Scientist: The target is lipoate--protein ligase from Chloroflexota.

Target sequence: MKTATLTRKIPGGKLVRLDLTYSDHIESAKITGDFFLHPEDTLEALVAVIQGTALPINPTALTAKLEQVLADNNAQLIGASPADLVAILQEALT

Starting minibinder: GVRVPMKIGGYPQILEFDTPEEALRSMNEKKAHYEELINKGEKDEKALRRLRERLSEIKMIIQILENQ

Modelled complex:
Amino acid sequence: MKTATLTRKIPGGKLVRLDLTYSDHIESAKITGDFFLHPEDTLEALVAVIQGTALPINPTALTAKLEQVLADNNAQLIGASPADLVAILQEALT
Amino acid sequence: GVRVPMKIGGYPQILEFDTPEEALRSMNEKKAHYEELINKGEKDEKALRRLRERLSEIKMIIQILENQ
């Protein structure tokens, strides 16, 4: 079981931090930062999609899944995008 | 730096800023987002209660930052 922590400032956006534990899959994930997300419970749904994702991640597929989570929850995410989150995930896992 | 405790998605965290001005800018942006969502008429009672709670908290943080 490995751990990774990565913090990145999104260009034109906000600070995002990822805290991960992983093996051949992402075992746990925590997303923090000064981005805006409403409804706040959408964060749990985003984390749920990330957790259990097999490595190596498919960035296009994972981004699309996170975009679907936002759409399903009628969520507003400002300061970071699903693509931004996936890029940080890829960097943290390499 | 300036440290601001708050919650994102139910997770407690401490946001750090280089200056009080940067912190105020960030807090005022969040305040505007909360106000916009309340004004548009959030239909979910639980979500609306949380929006009002977050708005109250952010107003207090802004007041503290303005007094530094």
């Amino acid at each position: 079981m490995k751990t990774a922590t990565l913090t990145r400032k999104i260009p034109g956006g906000k600070l995002v931090r990822l805290d991960l534990t992983y093996s051949d899959h992402i075992e746990s994930a925590k997303i923090t930062g000064d981005f805006f997300l409403h409804p706040e419970d959408t964060l749990e749904a985003l984390v749920a999609v990330i957790q259990g994702t097999a490595l190596p991640i498919n960035p296009t597929a994972l981004t699309a899944k996170l975009e679907q989570v936002l759409a399903d929850n009628n969520a507003q995410l400002i300061g970071a995008s699903p693509a931004d989150l996936v890029a940080i995930l890829q960097e943290a896992l390499t | 730096g300036v440290r601001v405790p708050m919650k994102i998605g139910g997770y407690p965290q401490i946001l750090e800023f280089d200056t009080p001005e940067e912190a105020l800018r960030s807090m005022n942006e969040k305040k505007a987002h909360y106000e916009e969502l309340i004004n548009k008429g959030e239909k979910d009672e639980k979500a609306l209660r949380r929006l009002r709670e977050r708005l109250s908290e952010i107003k207090m943080i802004i007041q503290i930052l303005e007094n530094q």

Every structure and binding outcome here is predicted, and none is measured.

The first round is Q13→D/K30→R on the binder. Which binds more tightly, this variant or the start?

Colleague: The variant is predicted to, and it becomes the running best. On the binder's second strand, Q13 touches target T32 and hydrogen-bonds to the backbone of target G33. D13 instead hydrogen-bonds to T32 and forms a salt bridge with target K30. On the first helix, binder R30 keeps the lysine's bond to the backbone of target D34, adds one to that of F35, and rests against F36. Both changes make chemical sense, but neither can take the credit alone.

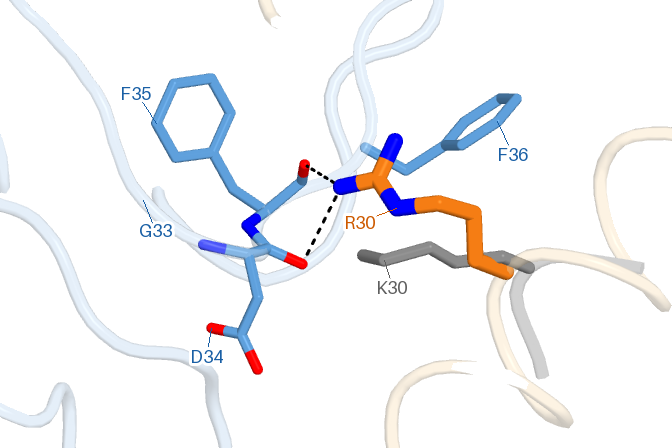
Binder K30→R beside target G33, D34, F35 and F36, with the old side chain gray, the new one orange and target residues blue. In every panel, a dashed line is a polar contact in that particular model; the text follows the consensus of the predictions, so the two can differ.

Scientist: Does binding survive I8→N intact?

Colleague: No, it is predicted to weaken, so I8 stays. This first-strand isoleucine lies against target T32, while asparagine bonds to the target backbone at G33 and F35. However, binder G10 and Y11 lose their hydrogen bonds to target E40 and E44, and binder D13 loses its salt bridge with target K30. Those losses may outweigh the local gain.

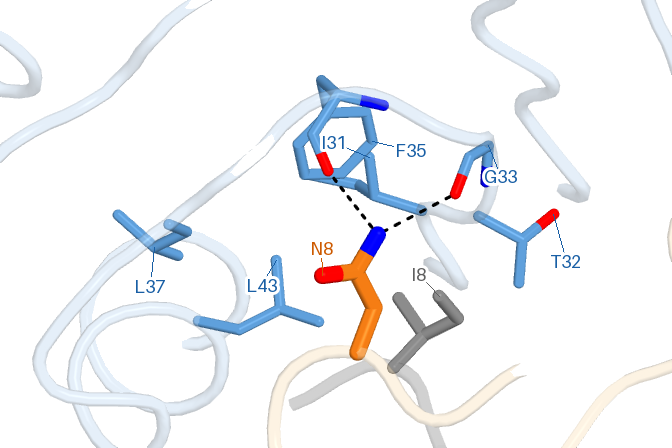
Binder I8→N among target T32, G33, F35 and L43.

Scientist: If we swap in G10→P/P12→E/P20→I, does the binder hold on any differently?

Colleague: Yes, it is predicted to hold on better, and all three swaps carry forward. In the binder's loop, P10 trades glycine's backbone bond to target E40 for contact with target E44. Binder E12 gains a backbone hydrogen bond to target K30, plausibly because proline lacks the amide hydrogen and suits a strand poorly. Binder position 20 makes no lasting contact either way. Which swap matters most is unresolved.

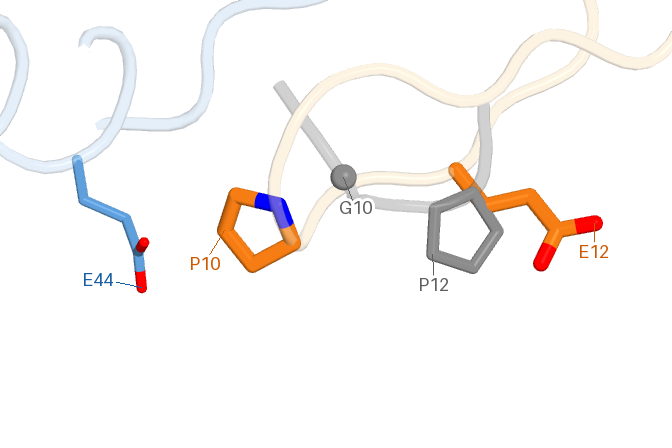
Binder G10→P/P12→E with target E44, the old binder overlaid on the new pose.

Scientist: Compare I14→R/E16→I with the running best: which binds more tightly?

Colleague: The running best, by a wide predicted margin. Binder I14 and E16 only graze target R17 and L15, respectively, and the variant cannot be placed reliably. Such faint contacts don't explain the drop, though an arginine near target R17 might be repelled.

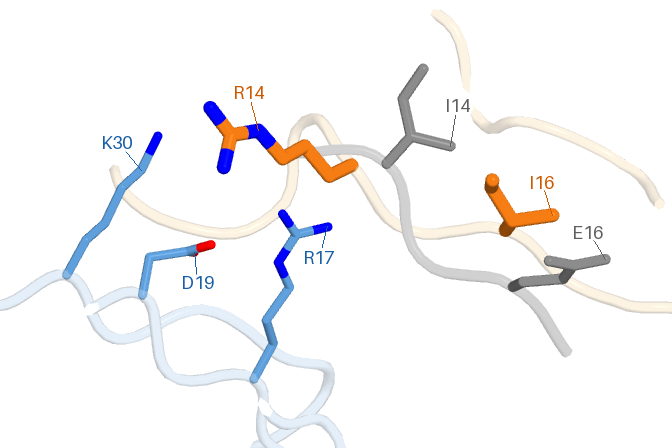
Binder I14→R/E16→I near target R17, D19 and K30.

Scientist: Does binding come through G9→Y intact?

Colleague: No, predicted binding weakens sharply. Binder G9 sits in the loop between the strands, its backbone bonded to target E40. With tyrosine, no dependable binding arrangement emerges. The turn may need glycine's unusual backbone angles, or may lack room for a ring.

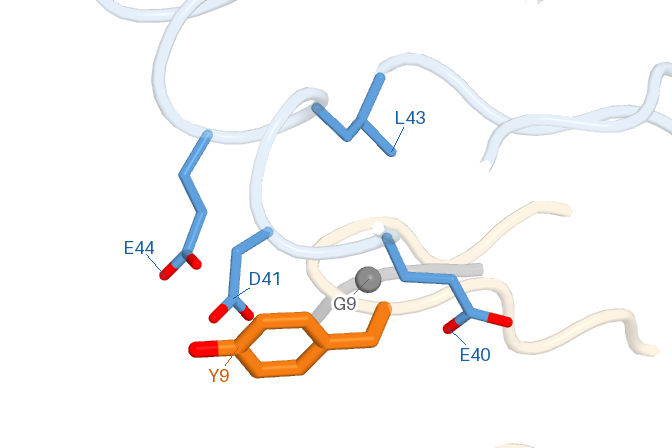
Binder G9→Y overlaid on the earlier pose, with target E40, D41, L43 and E44.

Scientist: If we put I8→N into the present running best, does its hold change?

Colleague: Yes, the predicted hold improves, and N8 is kept. Here binder I8 touches target T32, F35 and L43. Asparagine retains T32 and bonds to the backbone of target G33, which binder M6 now also touches, although binder G9 loses its bond to target E40. This same swap hurts in the second round, so its effect depends on the intervening changes. Perhaps the altered loop and strand accommodate it without costing binder D13 its salt bridge.

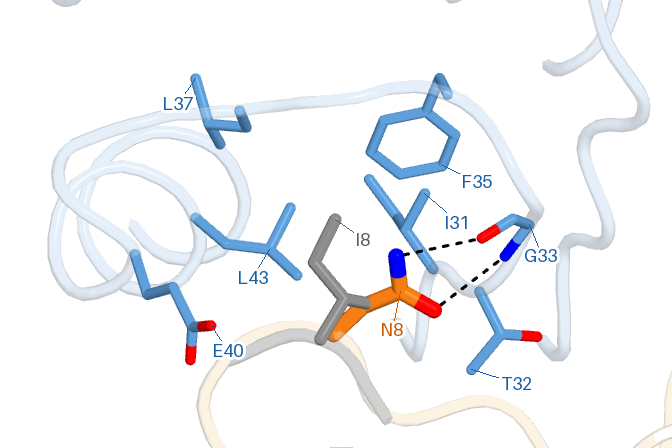
Binder I8→N with target T32, G33, F35, E40 and L43.

Scientist: Which binds more tightly, Y11→Q/F17→Y or the running best?

Colleague: The running best is predicted to. Binder Y11 lies across target K30, L43 and V47, whereas glutamine misses V47. Binder Y17 keeps phenylalanine's contacts with target L15 and D34 and adds a hydrogen bond to D34. Losing the ring's cover over a hydrophobic patch may be the cost, though the swaps aren't separated.

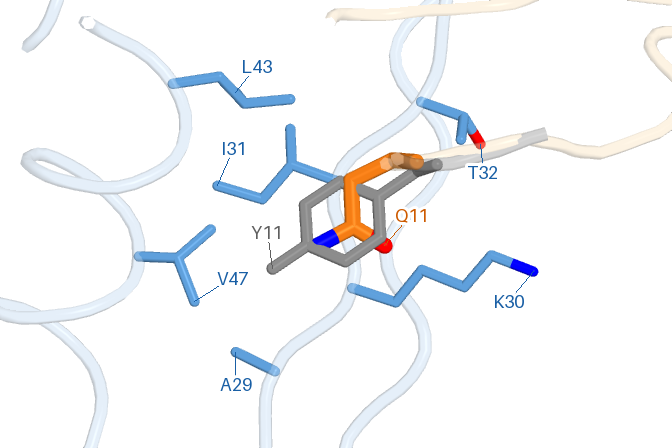
Binder Y11→Q beside target K30, L43 and V47.

Scientist: Does binding survive D13→L/H33→V?

Colleague: It weakens in the prediction. Binder D13 pairs with target R17 and K30, while uncharged leucine sits by target G33 and D34. On the first helix, binder H33 touches target F36 and I78, but the shorter valine reaches only F36. The binder also shifts on the target, so the damage may extend beyond either site.

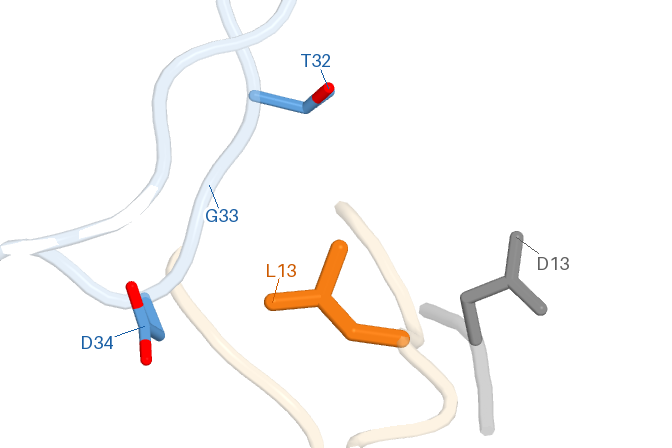
Binder D13→L with target T32, G33 and D34, the old binder overlaid on the new pose.

Scientist: With N8→H swapped in, does the binder hold on any differently?

Colleague: Yes, it loses much of its predicted hold. Histidine keeps the bond to the backbone of target G33 and touches more of the target, including F35 and L43. Yet binder D13 loses its salt bridge with target K30. The bulkier ring may disturb how the neighbouring strand sits, despite adding contact locally.

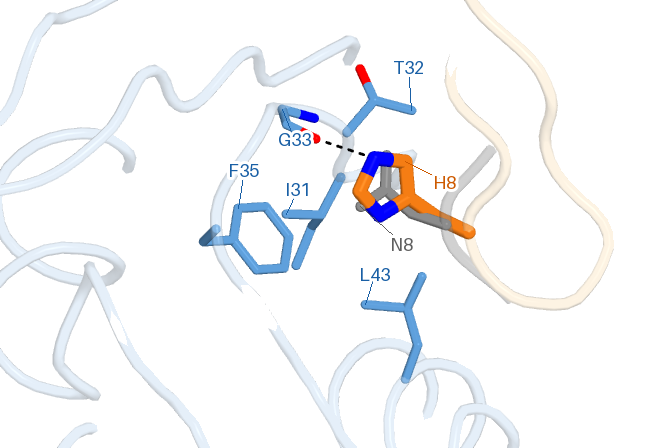
Binder N8→H among target T32, G33, F35 and L43.

Scientist: Set I14→L/L37→I against the running best: which is tighter?

Colleague: Neither; their predicted binding looks equivalent, so the running best stands. Binder position 14 still only brushes target R17, and I37 on the first helix meets target F36 and H38 as leucine does. Both sites seem to tolerate a similarly sized hydrophobic residue.

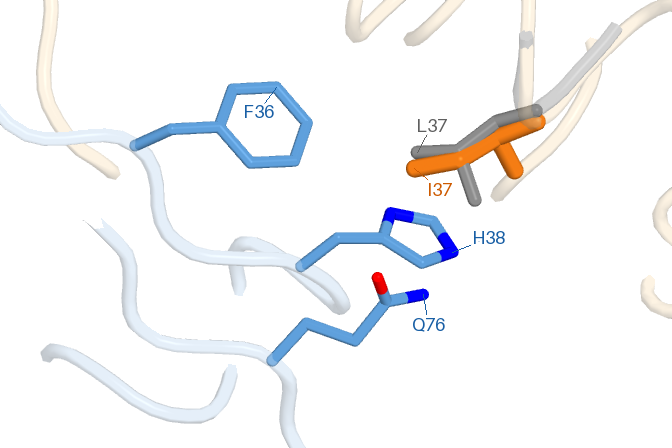
Binder L37→I beside target F36, H38 and Q76.

Scientist: Is binding intact after M6→L/E12→L/F17→V?

Colleague: No, it is predicted to be far weaker, with no trustworthy placement. In the running best, binder M6 lies against target G33 and D34, binder F17 against target L15 and D34, and the backbone of binder E12 bonds to target K30. Shorter, branched residues at 6 and 17 may fit poorly, but any of the three swaps could be responsible.

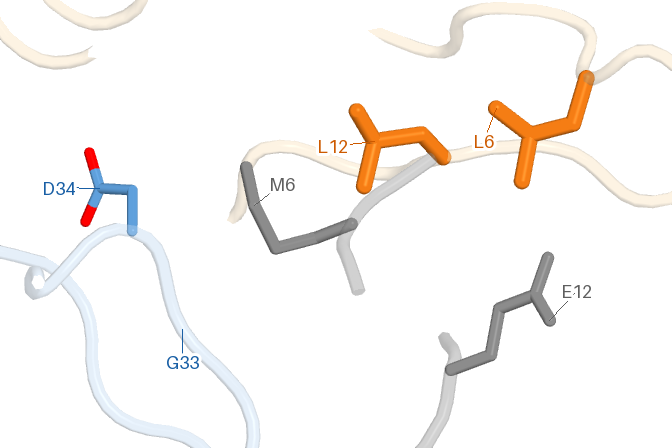
Binder M6→L/E12→L overlaid on the earlier pose, with target G33 and D34.

Scientist: Does swapping in L51→R change the hold?

Colleague: Yes, the computed hold is far poorer. Binder L51, on the second helix, rests against target H38, whereas arginine finds no stable partner. Binder E42 also loses its bond to H38, and binder R30 and H33 lose links to target D34 and I78. That spread suggests leucine helps seat the helices.

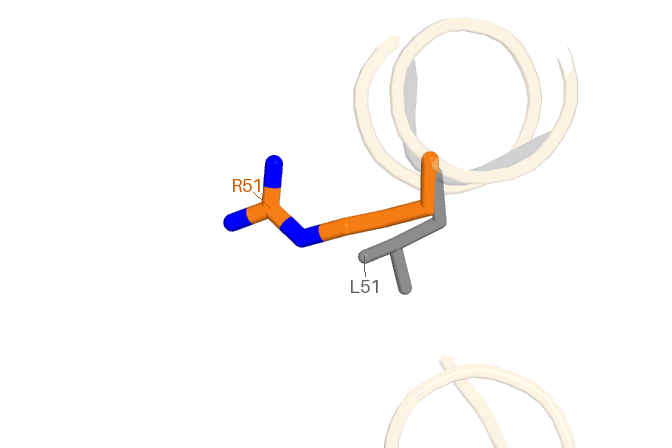
Binder L51→R, the old binder overlaid on the new pose, with no target residue near enough to draw.

Scientist: Between N8→E/R50→Q and the running best, which binds more tightly?

Colleague: The predictions strongly favor the running best and leave the variant's position uncertain. Binder N8 bonds to the backbone of target G33, and binder R50 forms a salt bridge with target E40. Glutamate's side chain cannot donate a hydrogen bond as asparagine's can, and glutamine lacks arginine's charge, so either swap could hurt.

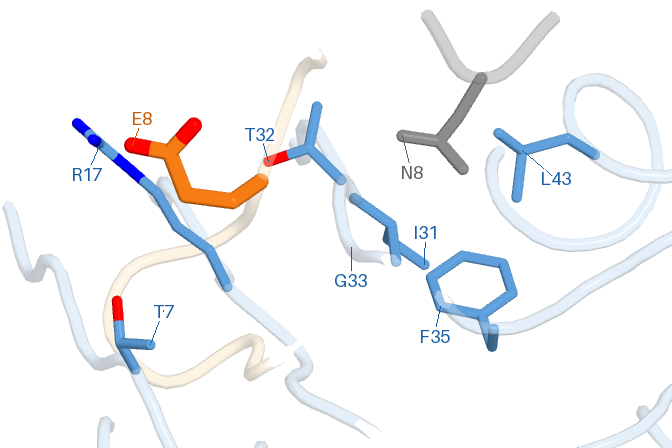
Binder N8→E overlaid on the earlier pose, with target T32, G33, F35 and L43.

Scientist: Does binding withstand M6→L/E29→H/Y34→W?

Colleague: No, predicted binding falls steeply, and no convincing complex emerges. The swaps alter binder M6 beside target G33 and D34, remove the charge pairing binder E29 with target K14, and enlarge binder Y34 against target F36. This is another poor variant containing M6→L, but that swap never appears alone.

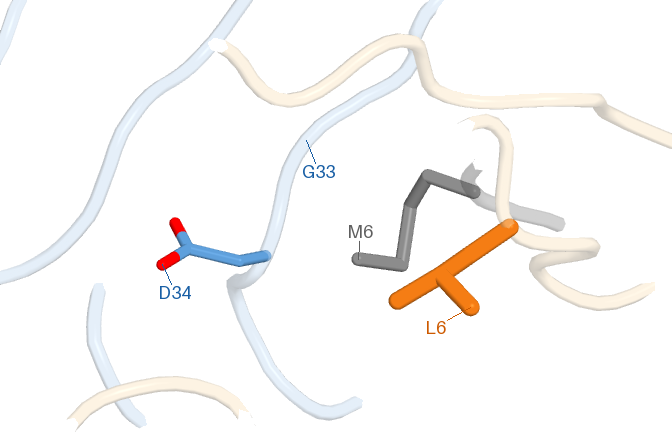
Binder M6→L overlaid on the earlier pose, with target G33 and D34.

Scientist: If we swap in D13→E/Y34→F/E42→L, is the hold any different?

Colleague: Yes, it is expected to be much weaker, and the new contacts can't be trusted. Binder position 13 keeps its charge but lengthens near target R17, K30 and the acidic D19. Binder Y34 loses its hydroxyl, and leucine cannot replace the hydrogen bond from binder loop residue E42 to target H38. The cause remains open.

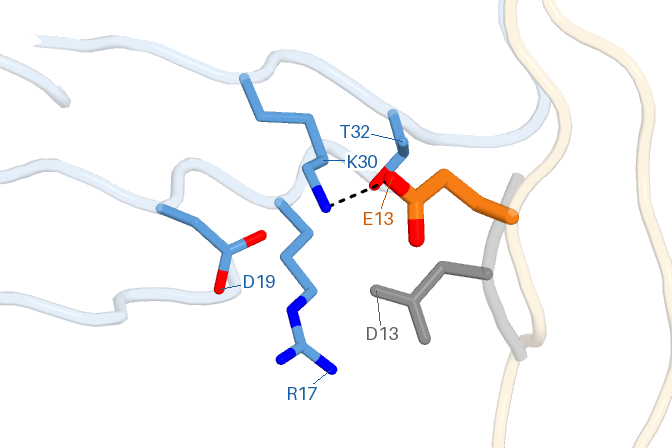
Binder D13→E near target R17, D19, K30 and T32.

Scientist: Compare N8→Q/E12→I/D13→L with the running best: which binds more tightly?

Colleague: The running best is predicted to, by far. Binder Q8 still bonds to the backbone of target G33, but binder I12 loses the backbone bond to target K30, and binder L13 gives up the salt bridges with target R17 and K30. Binder M6 and P10 lose contacts too, suggesting that the strands sit less well overall.

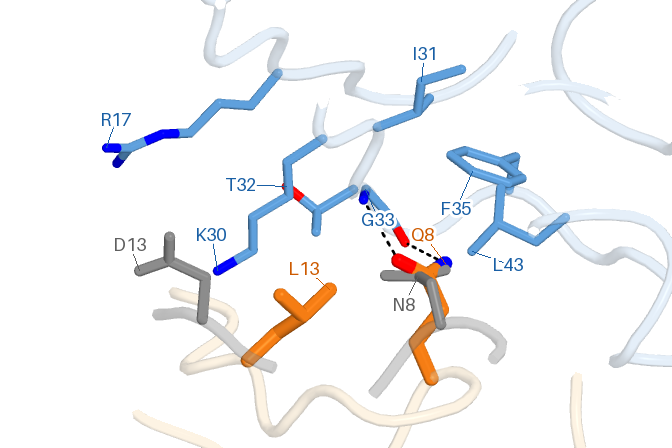
Binder N8→Q/D13→L with target R17, K30, T32, G33 and F35.

Scientist: Which design comes out best overall?

Colleague: The one from round six, carrying I8→N/G10→P/P12→E/Q13→D/P20→I/K30→R. It is predicted to bind far better than the start, with a confidently modelled interface.

Its sequence: GVRVPMKNGPYEDILEFDTIEEALRSMNERKAHYEELINKGEKDEKALRRLRERLSEIKMIIQILENQ

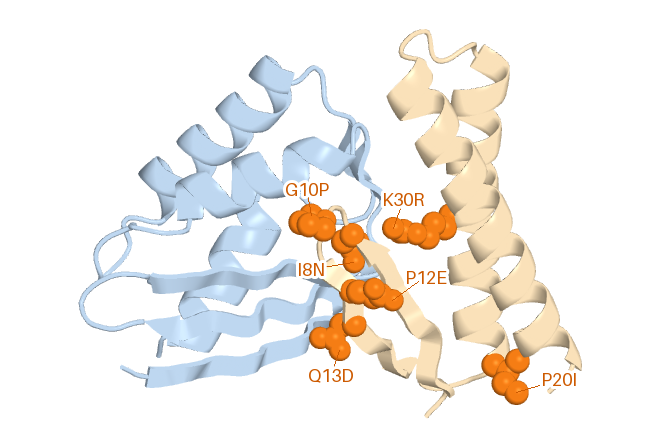
The whole final complex, with the target pale blue, the binder pale orange and side chains that differ from the start as orange spheres.

Scientist: What does this target want from a binder?

Colleague: Along the binder's strands, the predictions favor a close fit to target residues 30 to 34. That means glycine at binder position 9 and a compact asparagine at 8, which helps only once P10, E12 and I20 are present. The favored design also has a backbone bond from position 12, aspartate at 13 facing target R17 and K30, tyrosine at 11 over target L43 and V47, and hydrophobic residues at 6, 15 and 17 around target D34.

On the helices, they favor binder R30 bonding to the backbone of target D34 and F35, with binder H33, Y34, L37 and L51 around target F36 and H38, and loop residue E42 bonded to H38. Charges are complementary: binder E22 and E29 meet target K9 and K14, and binder R50 and R54 meet target E40. Many of these preferences rest on modelled contacts or grouped swaps.

The clearest things to avoid on the binder are histidine at 8, tyrosine at 9 and arginine at 51, each of which alone sharply lowers predicted binding. Leucine at 6 or 13 is also suspect, though each appears only alongside other swaps.